Engineer: The target is Spore-associated protein A from Actinomycetes: MLAATTVTALAAGAGTSVAAPAGPTAAYNHECGAGYAQVNQVPIPGRGAVFLTYNAATGKNCVVTKRNTSTGARLWVGSWIQRDKDVKSKQEQYGLFTSYAGPVYLDAKGKCVDWGGEIDGYVVARYKTNCGAFAPAATGRQAH

The starting design is a 64-residue minibinder: MSFKEKFKEFLKEHTGWDPKVVKPVPLDGGSASFMAETNKGRVYAEVSEDNEVFMRLERKKKKR

The predicted pose of the binder on its target:
Amino acid sequence: MLAATTVTALAAGAGTSVAAPAGPTAAYNHECGAGYAQVNQVPIPGRGAVFLTYNAATGKNCVVTKRNTSTGARLWVGSWIQRDKDVKSKQEQYGLFTSYAGPVYLDAKGKCVDWGGEIDGYVVARYKTNCGAFAPAATGRQAH
Amino acid sequence: MSFKEKFKEFLKEHTGWDPKVVKPVPLDGGSASFMAETNKGRVYAEVSEDNEVFMRLERKKKKR
């Protein structure tokens, strides 16, 4: 259980299935800018994926929704994020894109987030995730 | 809160659409699913026991 889950899943899969792009499969590629690292993702089957990232220096999350291809007709694509159950905090971007929507940013240090995205009418969302998952403290001496 | 109420909340939160008719759709498996008709389009949604949401939005097209 432990070895199969932790070794083979996304960490090993990033090295195995995407080491040689066998076909168009969206992967996070620094769309949120410097300091942001991927901490979660949700596939939109056959169309792309939504990526959740985090910047340890600022305590902000960022979401991008990325299509499997960057060519072809523009489609309706969107990204959103909010602090859990806090609709007033929602940040979002929707539009006609060939590649991705976002980045959208939210200060969510120490909070669970709700987040998701859409490609061409196909929507995925995750609720109450990454609740204590923020990057290690800059000094490394903070209680985590 | 019932799955129907959760679905209406999710739909409003994600799209701003206001469902007029919400019907459960039979599922194979452990997820609940719903179909809704709205003034902006039709929605099919699945909500898993882990609060993971998938929706298919069939937006009404405006005239060209």

Where do they meet?

Analyst: Mainly along a target strand. Binder Val53, Met55 and Leu57, in strand 4, form backbone hydrogen bonds with target Ala125, Val123 and Gly121. Binder helix 1 lies against target Trp80 and Tyr127, and binder Arg59 forms a salt bridge with target Glu118. All structures and binding outcomes here are computed predictions, not measurements.

Engineer: The first step makes the binder substitutions H14L and R56K. True or false: they favor binding.

Analyst: True, as predicted, and both are kept. In helix 1, His14 touched target Trp80 and Tyr127, whereas Leu14 sits against Trp80 and Ala125, a nonpolar patch that plausibly suits leucine. Lys56 rests on target Tyr122 as arginine did, and binder Asn51 gains contact with target Tyr127. Neither substitution can take sole credit.

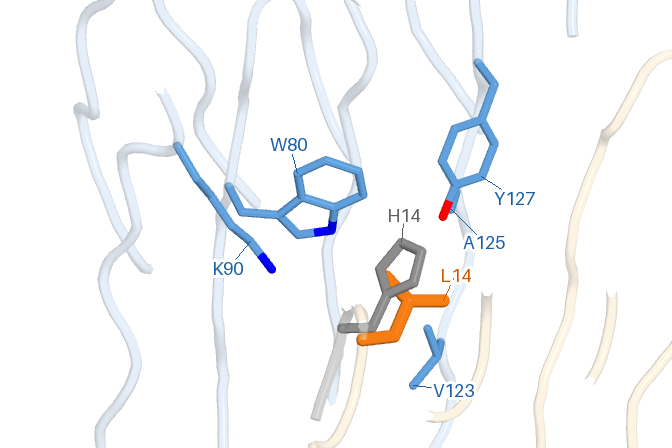
H14L near target Trp80, Ala125 and Tyr127, with the old side chain gray, the new one orange and target residues blue. Only one of the repeated predictions is pictured each time, with dashes for its possible hydrogen bonds; only those that persist from model to model count as bonds in the text.

Engineer: Are F54W and K56R likely to hurt the interaction?

Analyst: Yes, they are predicted to hurt it badly compared with the best design so far. Both strand 4 residues lay against target Tyr122, and the variant has no reliable placement. Tryptophan may be too bulky there, but that is inference.

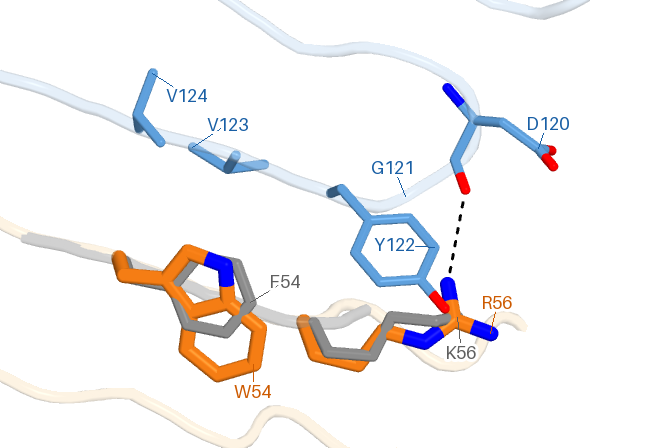
F54W and K56R around target Tyr122.

Engineer: Would F10M with E52F tighten or loosen the grip?

Analyst: Loosen it, in the model. Met10 in helix 1 keeps phenylalanine's contact with target Tyr127. Glu52 in strand 4 touched target Arg126, and Phe52 also reaches target Val42 and Val124. However, binder Val53 loses contact with target Tyr127, so the added bulk may unsettle neighboring packing.

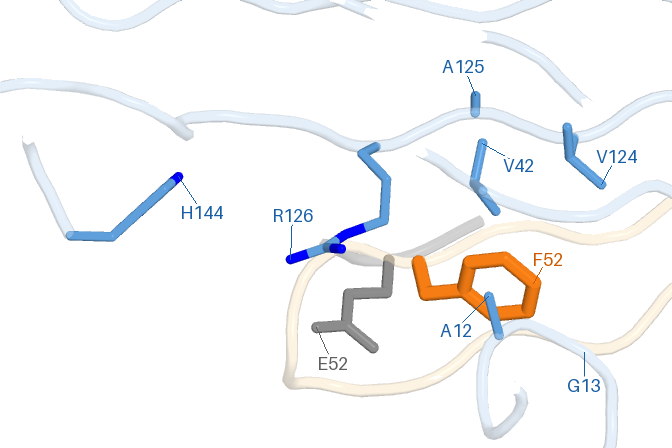
E52F beside target Val42, Val124 and Arg126.

Engineer: Is the F54L and L57F variant a weaker or stronger partner?

Analyst: Much weaker, the prediction says, with no dependable bound arrangement. Phe54 lay on target Tyr122, and Leu57 fitted against target Gly121 and Val123. Removing one ring and adding another could spoil the fit along the paired strands.

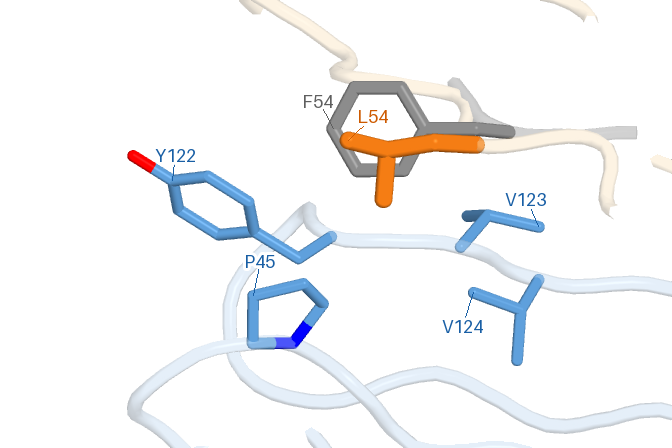
F54L overlaid on the earlier design's pose, near target Pro45 and Tyr122.

Engineer: Are N51D and K56R likely to strengthen binding?

Analyst: No, they are expected to weaken it greatly, and the binder's position becomes uncertain. Asn51 in strand 4 touched target Tyr127, where a negative charge may be unwelcome. Arginine at 56 met target Tyr122 in the starting design, so it can fit, though it may still contribute to the loss.

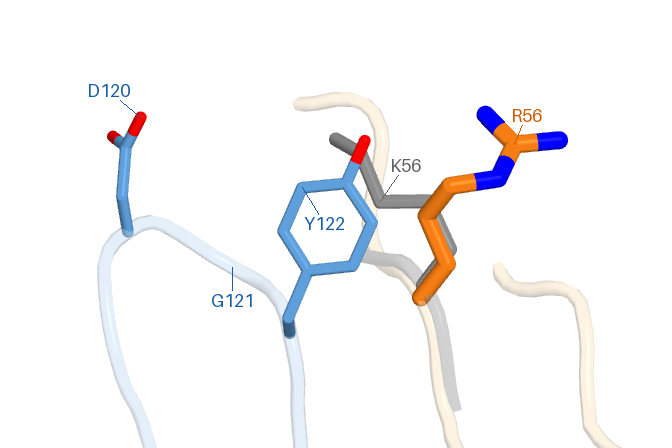
K56R overlaid on the earlier design's pose, near target Asp120 and Tyr122.

Engineer: Is binding preserved, improved or reduced following E13D and M55I?

Analyst: Sharply reduced in the prediction, with no trustworthy complex. Glu13 in helix 1 made a backbone hydrogen bond to target Lys90, and Met55 paired with and leaned on target Val123. Aspartate suits helices less well, and isoleucine branches close to the backbone; either might matter.

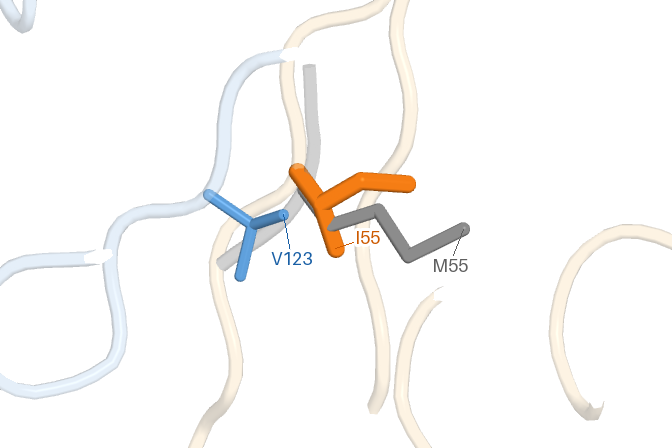
M55I beside target Val123.

Engineer: True or false: N51Q with L57M would favor binding.

Analyst: False; the pair is predicted to disfavor it strongly. Asn51 met target Tyr127, and Leu57 met target Gly121 and Val123. Both replacements are longer and more flexible, but without a credible bound structure, contacts cannot explain the loss.

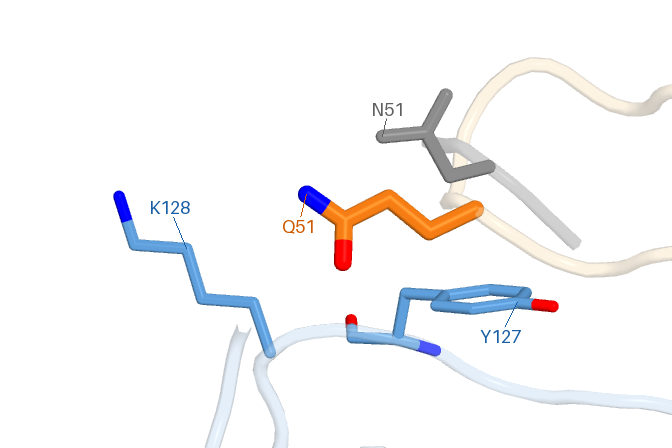
N51Q overlaid on the earlier design's pose, near target Tyr127 and Lys128.

Engineer: Would E52W and V53F hurt the interaction?

Analyst: Yes, severely, according to the model, which cannot place the binder reliably. Glu52 touched target Arg126, while Val53 paired with target Ala125 and touched Tyr127. Adjacent large aromatics may crowd the strand pairing.

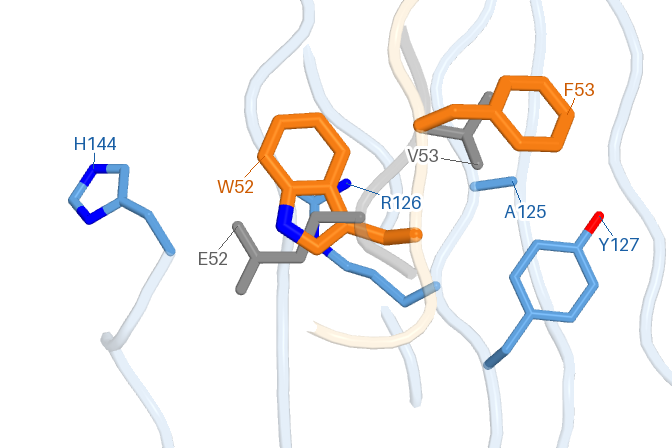
V53F and E52W overlaid on the earlier design's pose, near target Ala125, Arg126 and Tyr127.

Engineer: Would F10R with E52G tighten or loosen the grip?

Analyst: Tighten it greatly, by prediction. Both join H14L and R56K in the best design so far. Arg10 lies against target Tyr127 as phenylalanine did, and a positive side chain can interact favorably with an aromatic ring. Glu52 rested on target Arg126, whereas Gly52 only grazes it and Ala125. Removing that side chain may let the strands settle together, since binder Asn51 now shares a backbone hydrogen bond with target Tyr127. The two substitutions' effects cannot be separated.

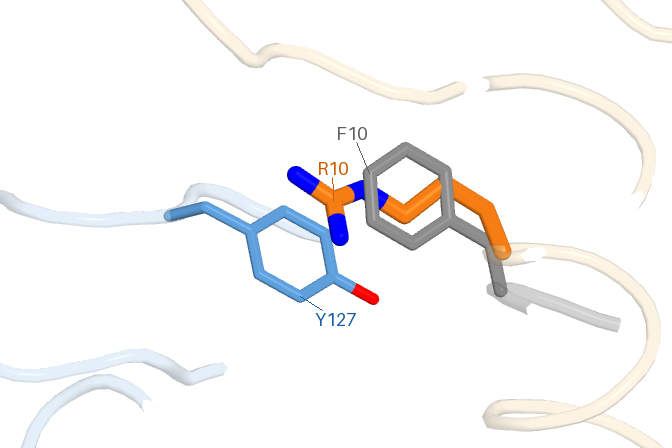
F10R beside target Tyr127.

Engineer: Does adding K12I and M55L make a weaker or stronger partner?

Analyst: A far weaker one, it appears from the model, with no settled placement. Lys12 in helix 1 had no consistent target contact, while Met55 paired with target Val123 through its backbone. Leucine could keep that bond in principle, so the cause is unclear.

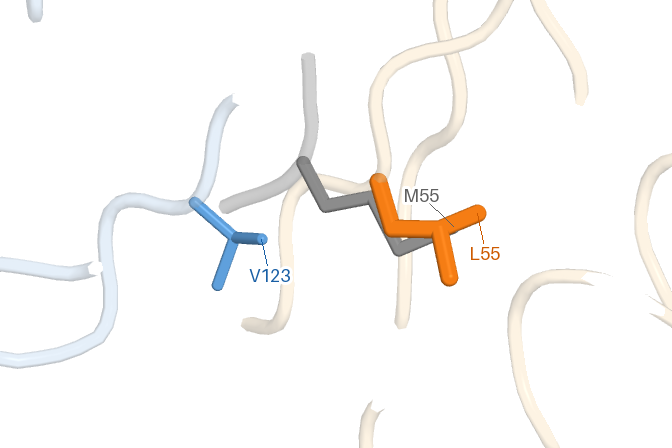
M55L overlaid on the earlier design's pose, beside target Val123.

Engineer: Is D50E with M55L likely to strengthen binding?

Analyst: No, predicted binding falls steeply, again without a reliable complex. Asp50 sits in a binder loop with no lasting target contact. Suspicion therefore falls on the shared leucine opposite target Val123, though the loop could matter indirectly.

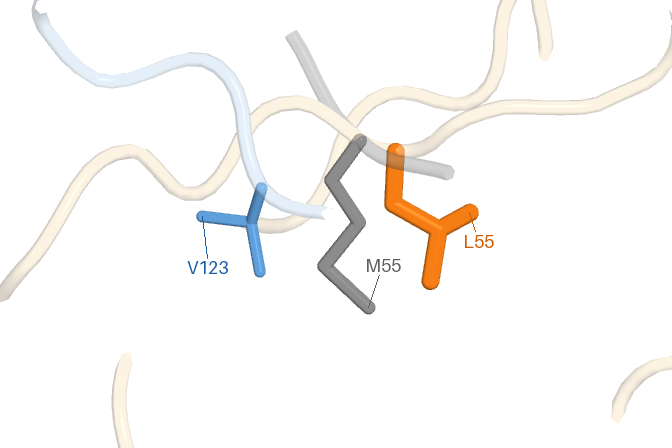
M55L next to target Val123.

Engineer: Is binding preserved, improved or reduced following R10W and N51R?

Analyst: Greatly reduced, as computed, and no convincing arrangement emerges. Arg10 and Asn51 both touched target Tyr127, with Asn51 also bonding to its backbone. Larger residues at both positions may overcrowd that tyrosine.

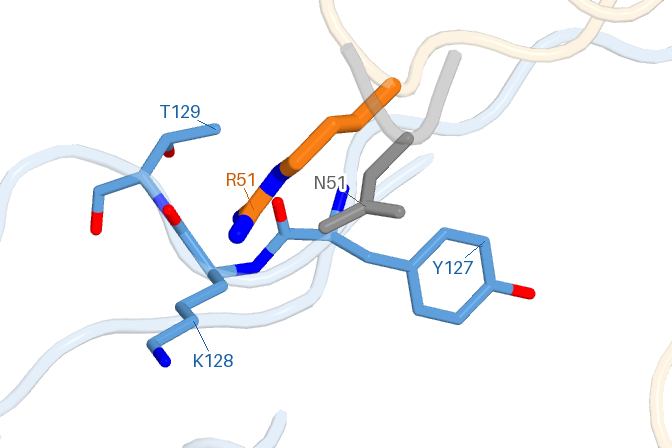
N51R overlaid on the earlier design's pose, near target Tyr127, Lys128 and Thr129.

Engineer: True or false: N51G with M55L would favor binding.

Analyst: False; modelled binding is much poorer. Gly51 only brushes target Tyr127, where asparagine had both packing and a backbone bond. Leu55 keeps the backbone bond to target Val123 and packs against it, but binder Arg59 loses its salt bridge to target Glu118. Both ends of the strand seem to loosen.

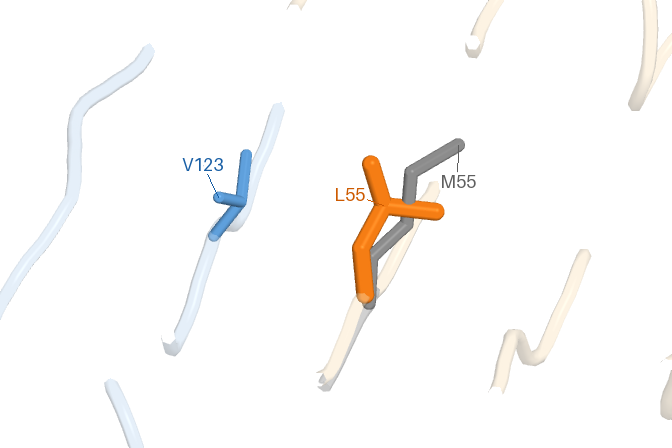
M55L with target Val123.

Engineer: Are M55L and K62E likely to hurt the interaction?

Analyst: Yes, they are predicted to hurt it. Leu55 retains the backbone bond and rests against target Val123, while binder loop position 62 makes no steady target contact before or after. These contacts do not explain the decline.

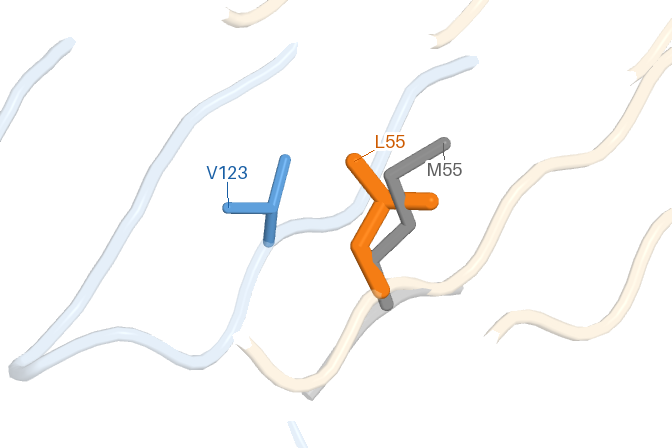
M55L alongside target Val123.

Engineer: Would E46I with M55L tighten or loosen the grip?

Analyst: Loosen it greatly, in the prediction. Binder position 46, in strand 3, has no persistent target contact either way, and position 55 stays paired with target Val123. The contacts again offer no explanation. Every variant with M55L fares worse, which suggests methionine matters, although the substitution never appears alone.

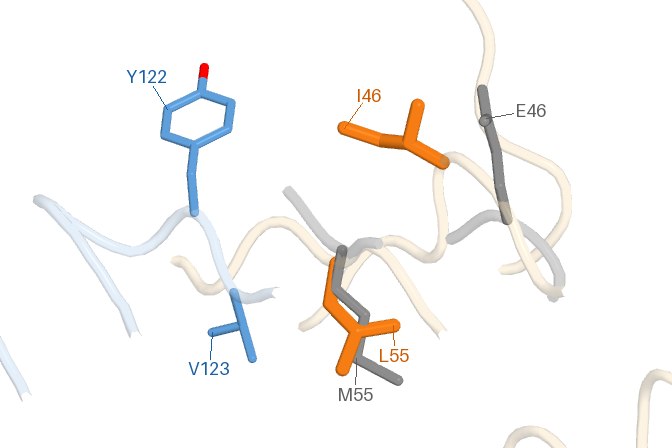
M55L and E46I with target Tyr122 and Val123.

Engineer: Is the E13V and G52N variant a weaker or stronger partner?

Analyst: Far weaker, as modelled. Glu13 only skimmed target Lys90 and Tyr127, and Val13 gains a backbone hydrogen bond to Lys90. Asn52 turns glycine's faint contact with target Arg126 into packing and a hydrogen bond. Yet binder Asn51 loses its backbone bond to target Tyr127, which may outweigh those gains.

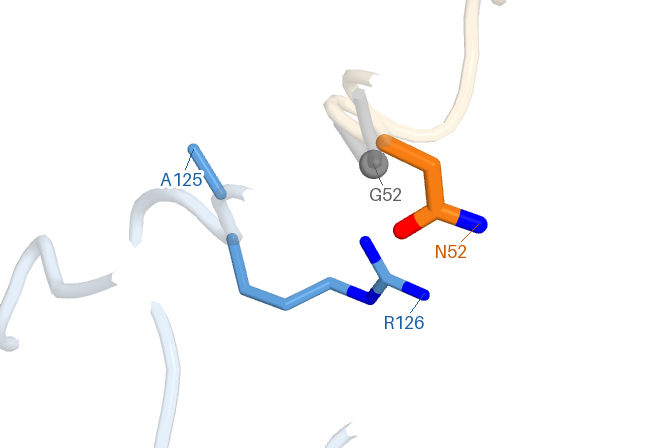
G52N beside target Ala125 and Arg126.

Engineer: Which design is best overall?

Analyst: The one carrying F10R, H14L, E52G and R56K: MSFKEKFKERLKELTGWDPKVVKPVPLDGGSASFMAETNKGRVYAEVSEDNGVFMKLERKKKKR

It is predicted to bind far better than the starting design, with a confidently modelled interface.

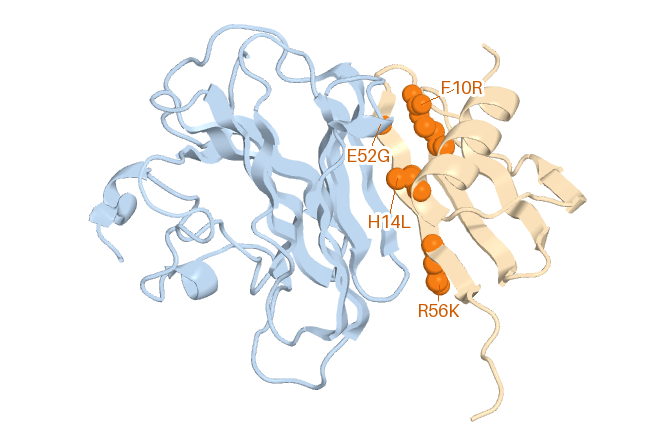
The whole final complex, with the target pale blue, the binder pale orange and side chains that differ from the start as orange spheres.

Engineer: What does this target want from a binder?

Analyst: The predictions favor a paired strand, with binder Asn51, Val53, Met55 and Leu57 bonding to the backbones of target Tyr127, Ala125, Val123 and Gly121. Around it, they favor aromatic Phe54 and long-chained Lys56 against target Tyr122, and positive Arg59 opposite target Glu118. From the helix, they favor nonpolar Leu14 against target Trp80 and Ala125, and Arg10 against target Tyr127, together with glycine at strand position 52.

They disfavor added bulk at binder positions 51 to 54 and replacements for Asn51, Phe54, Met55 or Leu57, even conservative ones. Because substitutions come in pairs, these individual preferences remain inferences. Extra side-chain contacts do not guarantee better predicted binding, so avoid gaining them at the expense of backbone pairing.